# Fitting a minibinder to a MerR family regulator

A methionine sits among the histidines and serines of a helix in our target, a bacterial MerR HTH family regulatory protein. The site around it includes a strand and several loops, and facing it is a 91-residue minibinder.

Target sequence: MTPTLTIQQLAEATDLSRTQIDQWISRGHFKPKNPAESGKARAFTVEDAVVLGTLAELVRIGLTPSVASMHVHSVYAFTDDDALLVVSQGPDKMAGGNGALYYDPANPATHGRIVRARDLAGIATDPKVRSMAVVNLSEVVKRVLKAAGAS

Starting binder: SGNEIVIDFIPVFLLYKNEKELEEKKSRLIKLLKELGRKYGRIHYVIRKVNDPDFAVPGKGVHMAPIGVKAKEKDVEKVREALAKLMKEMN

Predicted structure:
Amino acid sequence: MTPTLTIQQLAEATDLSRTQIDQWISRGHFKPKNPAESGKARAFTVEDAVVLGTLAELVRIGLTPSVASMHVHSVYAFTDDDALLVVSQGPDKMAGGNGALYYDPANPATHGRIVRARDLAGIATDPKVRSMAVVNLSEVVKRVLKAAGAS
Amino acid sequence: SGNEIVIDFIPVFLLYKNEKELEEKKSRLIKLLKELGRKYGRIHYVIRKVNDPDFAVPGKGVHMAPIGVKAKEKDVEKVREALAKLMKEMN
């Protein structure tokens, strides 16, 4: 049986309030696997918690929730390695951020990639990269597992 | 030379006027993602409704599919081109 987190454990693991978690669910920035059911406490998966924790870290360093949510959903599927999530911004931005009508997957305004520490210097000196945000994914996973494993 | 394995995240947007159109676009996207996974590498996705002004399009509903791709970098570029073509064709 895969361990799950309560809303309290999720909030602790991510350093978010319950209100922030609920708001991000309502806005579509975060979609838990298990739907809300009347009269039942909601159970969150470890994958949910890692996605939310990564989203929270990007927002804490200044990305909007809308931009951050573009780059976090699949991080747990690919966290087998000791890895960093890098979200970089290129020379040009689409008007209004990454608006759905103008976003181009072949030429994105923001680019999310999982890398190792040895790859950072290459990204940081790439003339196509104006700025980047970095999340230590192993620490996000560690905090989530600690919160879930506290049973 | 583009042979190194990378893990990239590619958001794709689905714009729709009604539920029938949404389901048709979801089906087209999922079919393409299965084909790309067979050709190039490991793909993970979820499709979710977005209620954020930053993504709003007048008169249309918006879903986003944040897609993760683990493949050779040159093949990720082919995945990006295929997804861009699909978005232009259906949106």
């Amino acid at each position: 049986m895969t361990p799950t987190l309560t809303i309290q454990q999720l909030a602790e693991a991510t350093d978010l309030s319950r209100t922030q978690i609920d708001q991000w669910i309502s806005r579509g920035h975060f979609k838990p696997k298990n739907p809300a059911e009347s009269g039942k406490a909601r159970a969150f998966t470890v994958e949910d918690a890692v996605v939310l924790g990564t989203l929270a870290e990007l927002v804490r360093i200044g990305l909007t929730p809308s931009v951050a949510s573009m780059h976090v959903h699949s991080v747990y599927a690919f966290t087998d390695d000791d890895a960093l999530l890098v979200v970089s911004q290129g020379p040009d931005k689409m008007a209004g951020g990454n608006g759905a009508l103008y976003y181009d997957p072949a030429n994105p305004a923001t680019h999310g990639r999982i890398v190792r520490a040895r790859d950072l210097a290459g990204i940081a000196t790439d003339p196509k990269v104006r700025s980047m945000a970095v999340v230590n994914l192993s620490e996000v996973v560690k905090r989530v597992l600690k919160a879930a494993g506290a049973s | 030379s583009g042979n190194e394995i990378v893990i990239d995240f590619i958001p794709v947007f689905l714009l729709y006027k009604n539920e029938k159109e949404l389901e048709e676009k979801k089906s087209r996207l999922i079919k393409l993602l299965k084909e790309l996974g067979r050709k190039y590498g490991r793909i993970h996705y979820v499709i979710r409704k977005v209620n954020d002004p930053d993504f709003a399009v007048p008169g249309k509903g918006v879903h986003m599919a944040p897609i993760g791709v683990k493949a050779k970098e040159k093949d990720v570029e082919k995945v990006r081109e295929a997804l861009a073509k699909l978005m232009k064709e259906m949106n």

All structures and binding outcomes here are computational estimates, and none has been measured. Each round makes one change to the incumbent, the best design so far, and is judged against it.

## Round 1: P11I

Pro11, in the binder's first strand, rests against target Met70 and Tyr103. What happens if it becomes isoleucine?

Prediction: Predicted affinity is higher, and P11I is carried forward. Ile11 touches the same partners. It probably suits a strand better, since it branches close to the backbone and has the amide hydrogen that proline lacks.

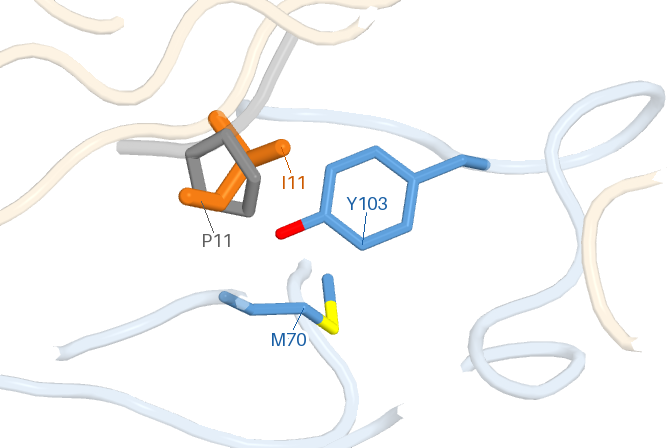
P11I, with the old side chain in gray, the new one in orange, and target Met70 and Tyr103 in blue. Throughout, dashed lines are the polar contacts of just the one model drawn; the text follows the consensus of the predictions, so the two can differ.

## Round 2: F55S

Phe55, in a binder loop, covers target Ser66 and Met70. How does serine fare here?

Prediction: The variant is a far poorer predicted binder, and Phe55 stays. No reliable binding arrangement emerges, perhaps because a small polar side chain leaves the methionine uncovered.

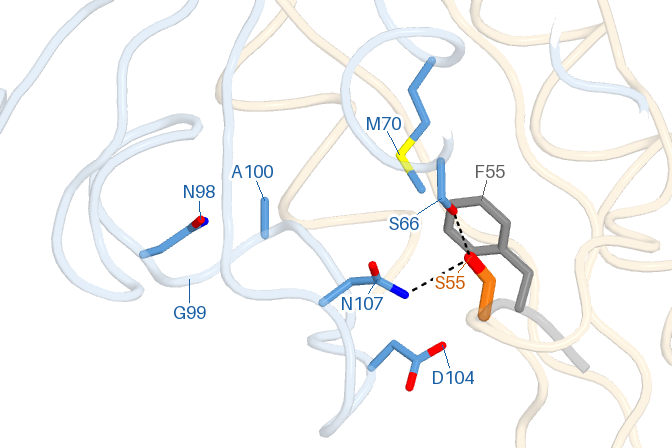
F55S near target Ser66, Met70 and Ala100.

## Round 3: F13V

Phe13, in the binder's first strand, lies against target Ala100 and Tyr103. What does valine do in its place?

Prediction: Computed affinity is about the same, so the incumbent stands. Val13 reaches both partners, suggesting that the aromatic ring is dispensable.

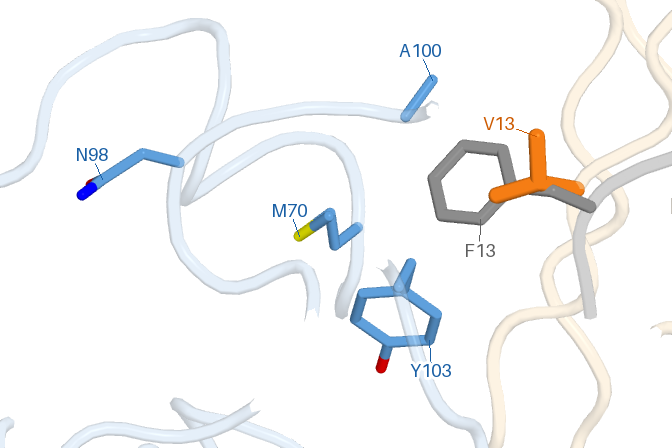
F13V beside target Ala100 and Tyr103.

## Round 4: R42E

Arg42, in the binder's second strand, hydrogen-bonds to the backbone of target Ala77 and leans on Phe78. What follows from reversing its charge?

Prediction: The change is computed to be unfavorable and is dropped. Glu42 only grazes target Phe78, and the backbone bond is gone. Glutamate is shorter and cannot donate that bond, which may explain the loss.

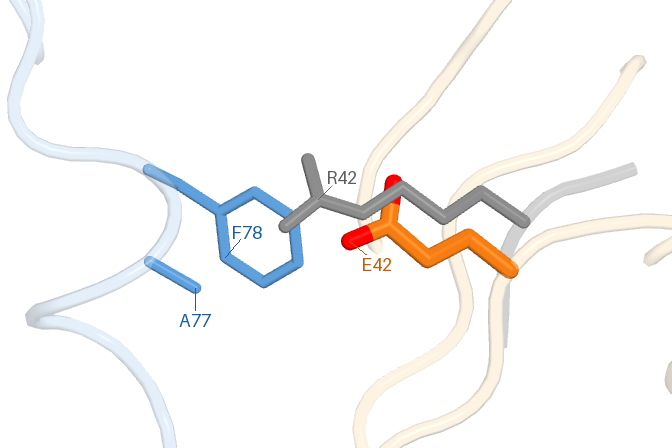
R42E with target Ala77 and Phe78.

## Round 5: F9D

Phe9, in the binder's first strand, nestles among target His71, Ser74, Val75, Leu85, Gly112 and Ile114, pairing its backbone with Gly112. How does aspartate compare?

Prediction: Predicted affinity is far lower, and Phe9 remains. The variant cannot be placed confidently on the target. Burying a charge in this largely nonpolar pocket is probably costly.

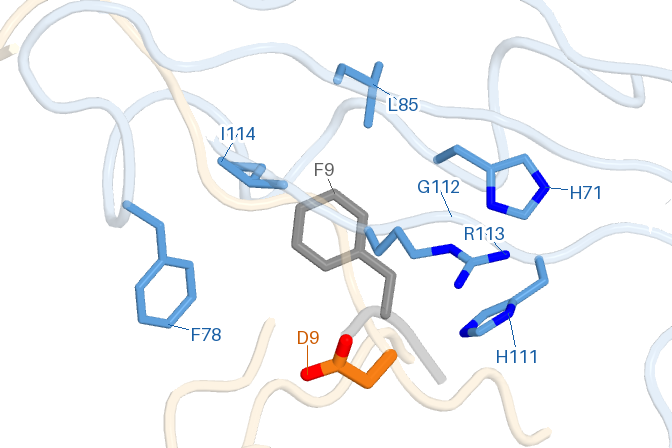
F9D laid onto the earlier design's pose, among target His71, Leu85 and Ile114.

## Round 6: F9Y

Binder Phe9 meets target Val75, Leu85 and Ile114 with a plain ring. What if tyrosine adds a hydroxyl?

Prediction: This design is predicted to bind far worse and is set aside. It yields no dependable pose, so the reason is uncertain, but the pocket may accommodate a polar tip poorly.

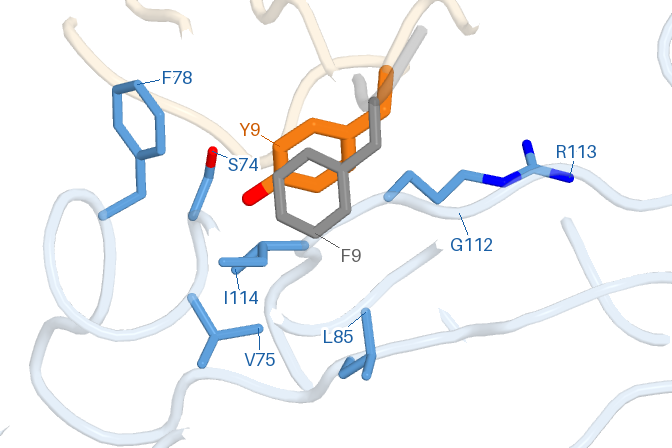
F9Y laid onto the earlier design's pose, near target Val75, Leu85 and Ile114.

## Round 7: D54E

Asp54, in a binder loop, touches and hydrogen-bonds to target Ser66. Does the extra length of glutamate matter?

Prediction: Modelled binding is essentially unchanged, and Asp54 is kept. Glu54 makes the same contacts, so either acid appears able to reach the serine.

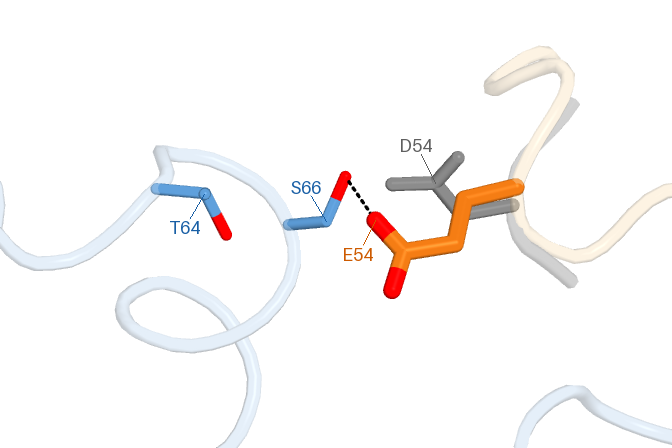
D54E beside target Thr64 and Ser66.

## Round 8: A84L

Ala84, in the binder's second helix, sits against target Pro105 and Ala106. What does the larger leucine bring?

Prediction: The change is computed to be highly unfavorable, so Ala84 stays. The binder shifts, Leu84 finds no stable partner, and binder Ile7 loses hold of target Phe78 and Ile114. The helix probably lies too close to the target loop for extra bulk.

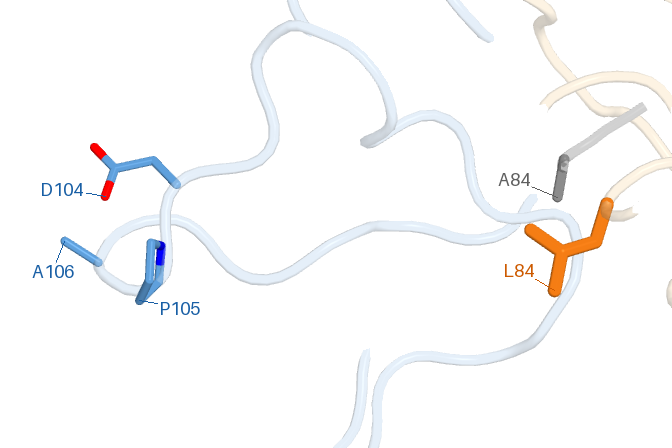
A84L with target Asp104, Pro105 and Ala106.

## Round 9: I7L

Ile7, in the binder's first strand, contacts target Phe78 and Ile114 and pairs with the latter's backbone. How does its isomer leucine perform?

Prediction: Predicted affinity is much lower, and the incumbent holds. Leu7 keeps those contacts, so they do not explain the result. Elsewhere, binder His44 and Arg48 lose hydrogen bonds to target Ser74 and His73, respectively, hinting at a subtly altered fit.

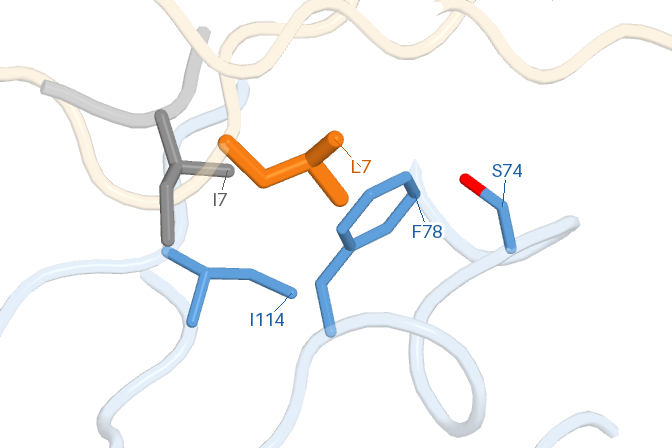
I7L next to target Ser74, Phe78 and Ile114.

## Round 10: I7K

What if binder Ile7, against target Phe78 and Ile114, becomes lysine instead?

Prediction: The result is a much poorer predicted binder and is discarded. No trustworthy pose is found. Taken with I7L, this suggests that the position needs isoleucine's shape as well as its nonpolar character.

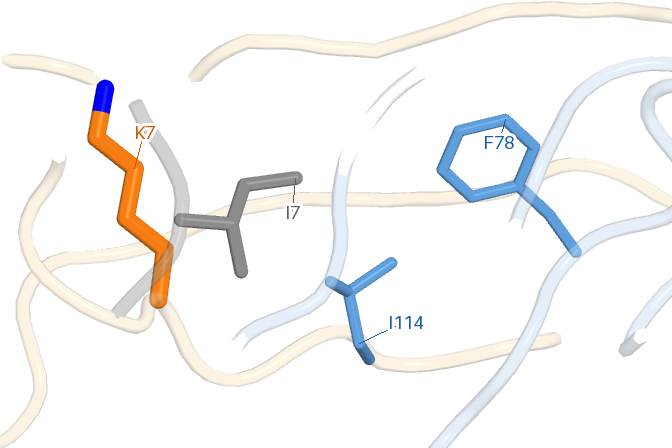
I7K with target Phe78 and Ile114.

## Round 11: I11Y

Binder Ile11 touches target Met70 and Tyr103. How does an aromatic tyrosine fare there?

Prediction: The variant is predicted to bind much worse, and Ile11 remains. Tyr11 hydrogen-bonds to target His71 and the Gly112 backbone but leaves Tyr103. The pose moves, and binder Asn51 and Asp52 lose contacts with target Arg27 and His29. The large ring seems to fit only by displacing the binder.

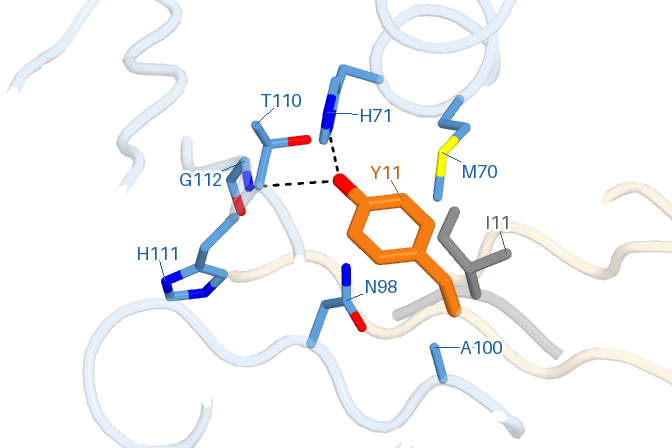
I11Y among target Met70, His71 and Gly112.

## Round 12: G68N

Gly68, in the binder's third strand, hydrogen-bonds through its backbone to target Ser74. What happens when it gains an asparagine side chain?

Prediction: Computed affinity is far lower, so Gly68 is retained. The complex has no convincing arrangement, possibly because so close an approach leaves no room for asparagine.

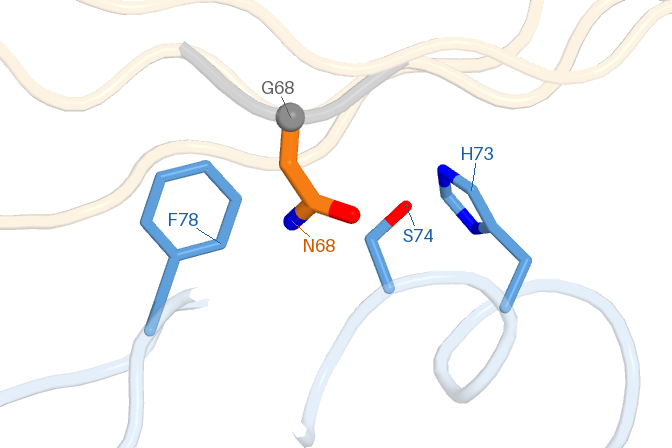
G68N near target His73, Ser74 and Phe78.

## Round 13: P66N

Pro66, also in the binder's third strand, rests on target His73. What does asparagine do here?

Prediction: This is a better predicted binder, and P66N joins P11I in the incumbent. Asn66 still touches target His73, hydrogen-bonds to the backbones of Ser69 and Met70, and bonds to Ser74 through its own backbone. These added polar links probably account for the gain.

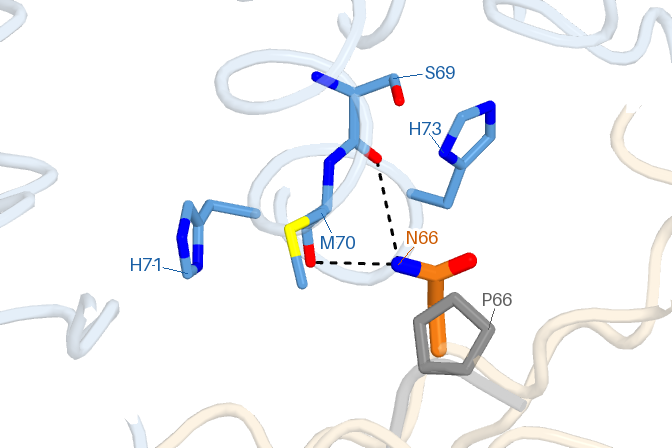
P66N beside target Ser69, Met70 and His73.

## Round 14: F9Y

With Asn66 in place, binder Phe9 still occupies the pocket lined by target Val75, Leu85 and Ile114. How does tyrosine fare in this setting?

Prediction: The change is again computed to be highly unfavorable, and Phe9 stays. This time Tyr9 sits in the pocket and hydrogen-bonds to the target Val75 backbone, while binder Asn66 loses its bond to target Ser74. The new bond may not repay the cost of burying a hydroxyl.

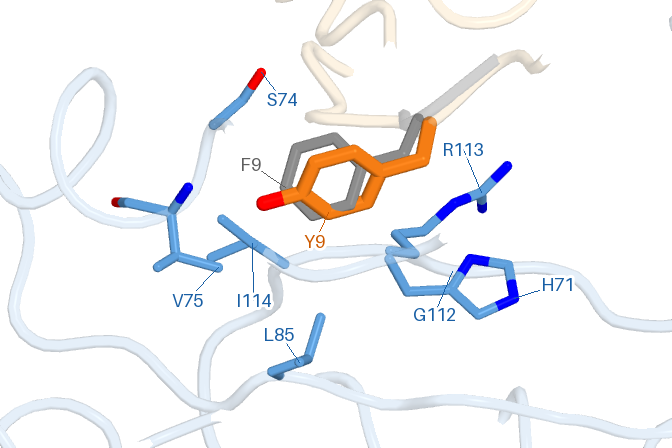
F9Y among target Ser74, Val75, Leu85 and Ile114.

## Round 15: I11T

Binder Ile11 still lies against target Met70 and Tyr103. What does the more polar threonine do?

Prediction: Predicted affinity is about level, and Ile11 is kept. Thr11 retains both partners and adds a hydrogen bond to the target Met70 backbone. Both side chains are compact and beta-branched, which may be what this position rewards.

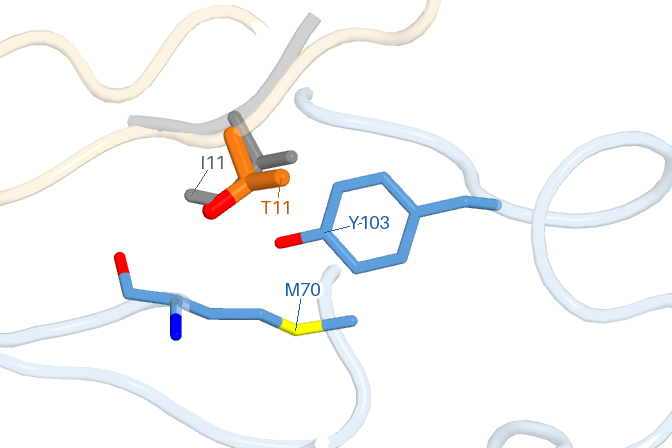
I11T with target Met70 and Tyr103.

## Round 16: F9L

Binder Phe9 reaches target Ser74, Val75 and Leu85 as well as His71, Gly112 and Ile114. How does leucine compare?

Prediction: The variant is expected to bind about equally well, leaving the incumbent in place. Leu9 keeps only target His71, Gly112 and Ile114, including the backbone pairing. Nonpolar character apparently matters more here than aromaticity.

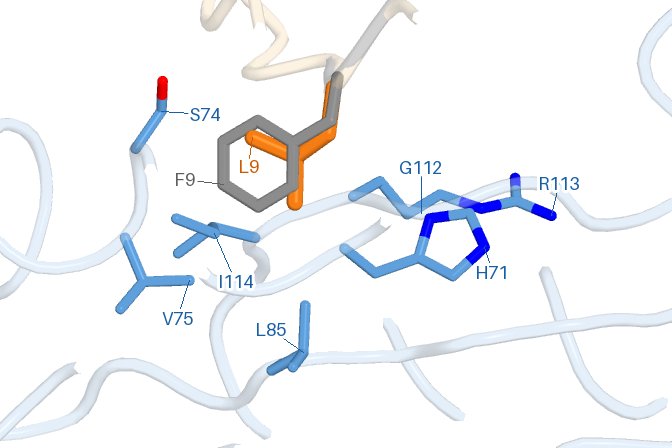
F9L near target His71, Gly112 and Ile114.

## Round 17: R80W

Arg80, in the binder's second helix, hydrogen-bonds to target His111 and the Pro105 backbone and touches Ala106. What comes of tryptophan here?

Prediction: The design is predicted to bind worse, so Arg80 remains. Trp80 lies against target Met94 instead, a contact that probably fails to make up for the lost hydrogen bonds.

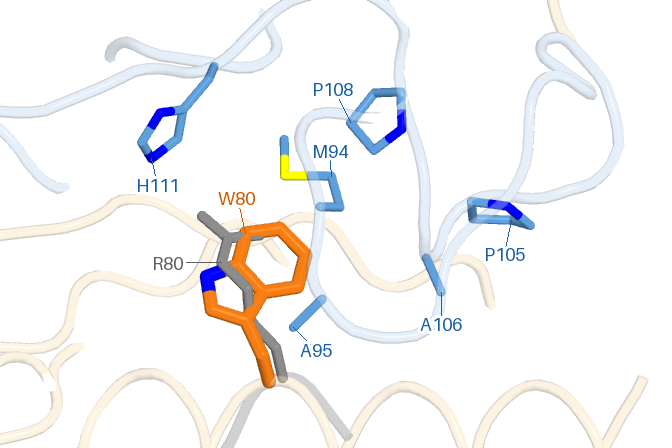
R80W with target Met94, Pro105, Ala106 and His111.

## Round 18: R48M

Arg48, in the binder's second strand, hydrogen-bonds to target Gly28 and Ser69 and runs alongside Lys31 and His73. What if it becomes the uncharged methionine?

Prediction: The change is computed to be roughly neutral and is not adopted. Met48 touches target His29, Phe30, Lys31 and His73, so broader packing may offset the missing hydrogen bonds.

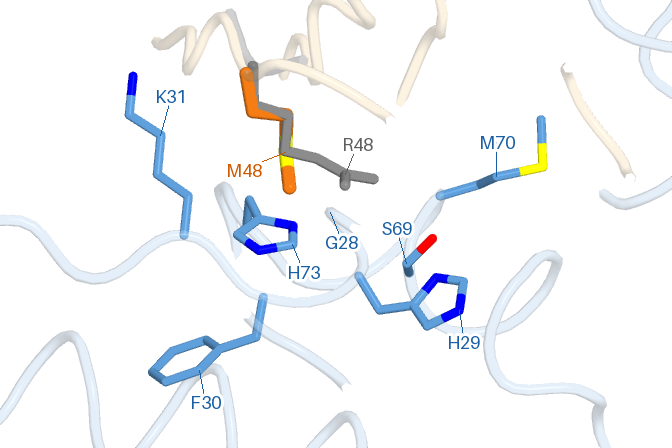
R48M among target His29, Phe30, Lys31 and His73.

## The design with P11I and P66N

The best design overall carries P11I and P66N. It is predicted to bind far better than the starting binder, and its interface is modelled with confidence.

Final binder: SGNEIVIDFIIVFLLYKNEKELEEKKSRLIKLLKELGRKYGRIHYVIRKVNDPDFAVPGKGVHMANIGVKAKEKDVEKVREALAKLMKEMN

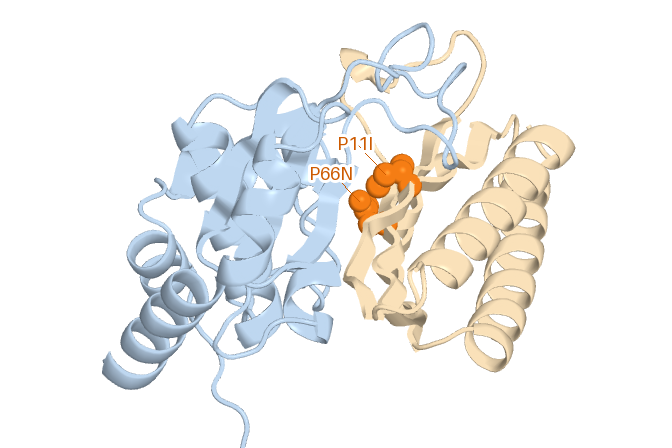
The final complex, with the target in pale blue, the binder in pale orange, and the P11I and P66N side chains as orange spheres.

## What this target wants

The predictions favor a first binder strand that pairs with target Gly112 and Ile114. It does best with isoleucine at position 7, nonpolar phenylalanine or leucine at 9, and beta-branched isoleucine or threonine at 11, facing target Met70 and Tyr103.

Along the target helix that carries Met70, they favor binder Phe55 for nonpolar cover, Asn66 for hydrogen bonds and Gly68 for a close approach. Binder Arg42 and Arg80 supply hydrogen bonds to the target backbone, and the small Ala84 suits the loop at target Pro105. Binder positions 13, 48 and 54 look more tolerant, though each was tested with only one alternative.

The modelled results argue against charge or tyrosine at binder position 9, leucine or lysine at 7, added bulk at 11, 68 or 84, and serine at 55. They also disfavor glutamate at 42 and tryptophan at 80. A new hydrogen bond appears to help only when the surrounding fit survives.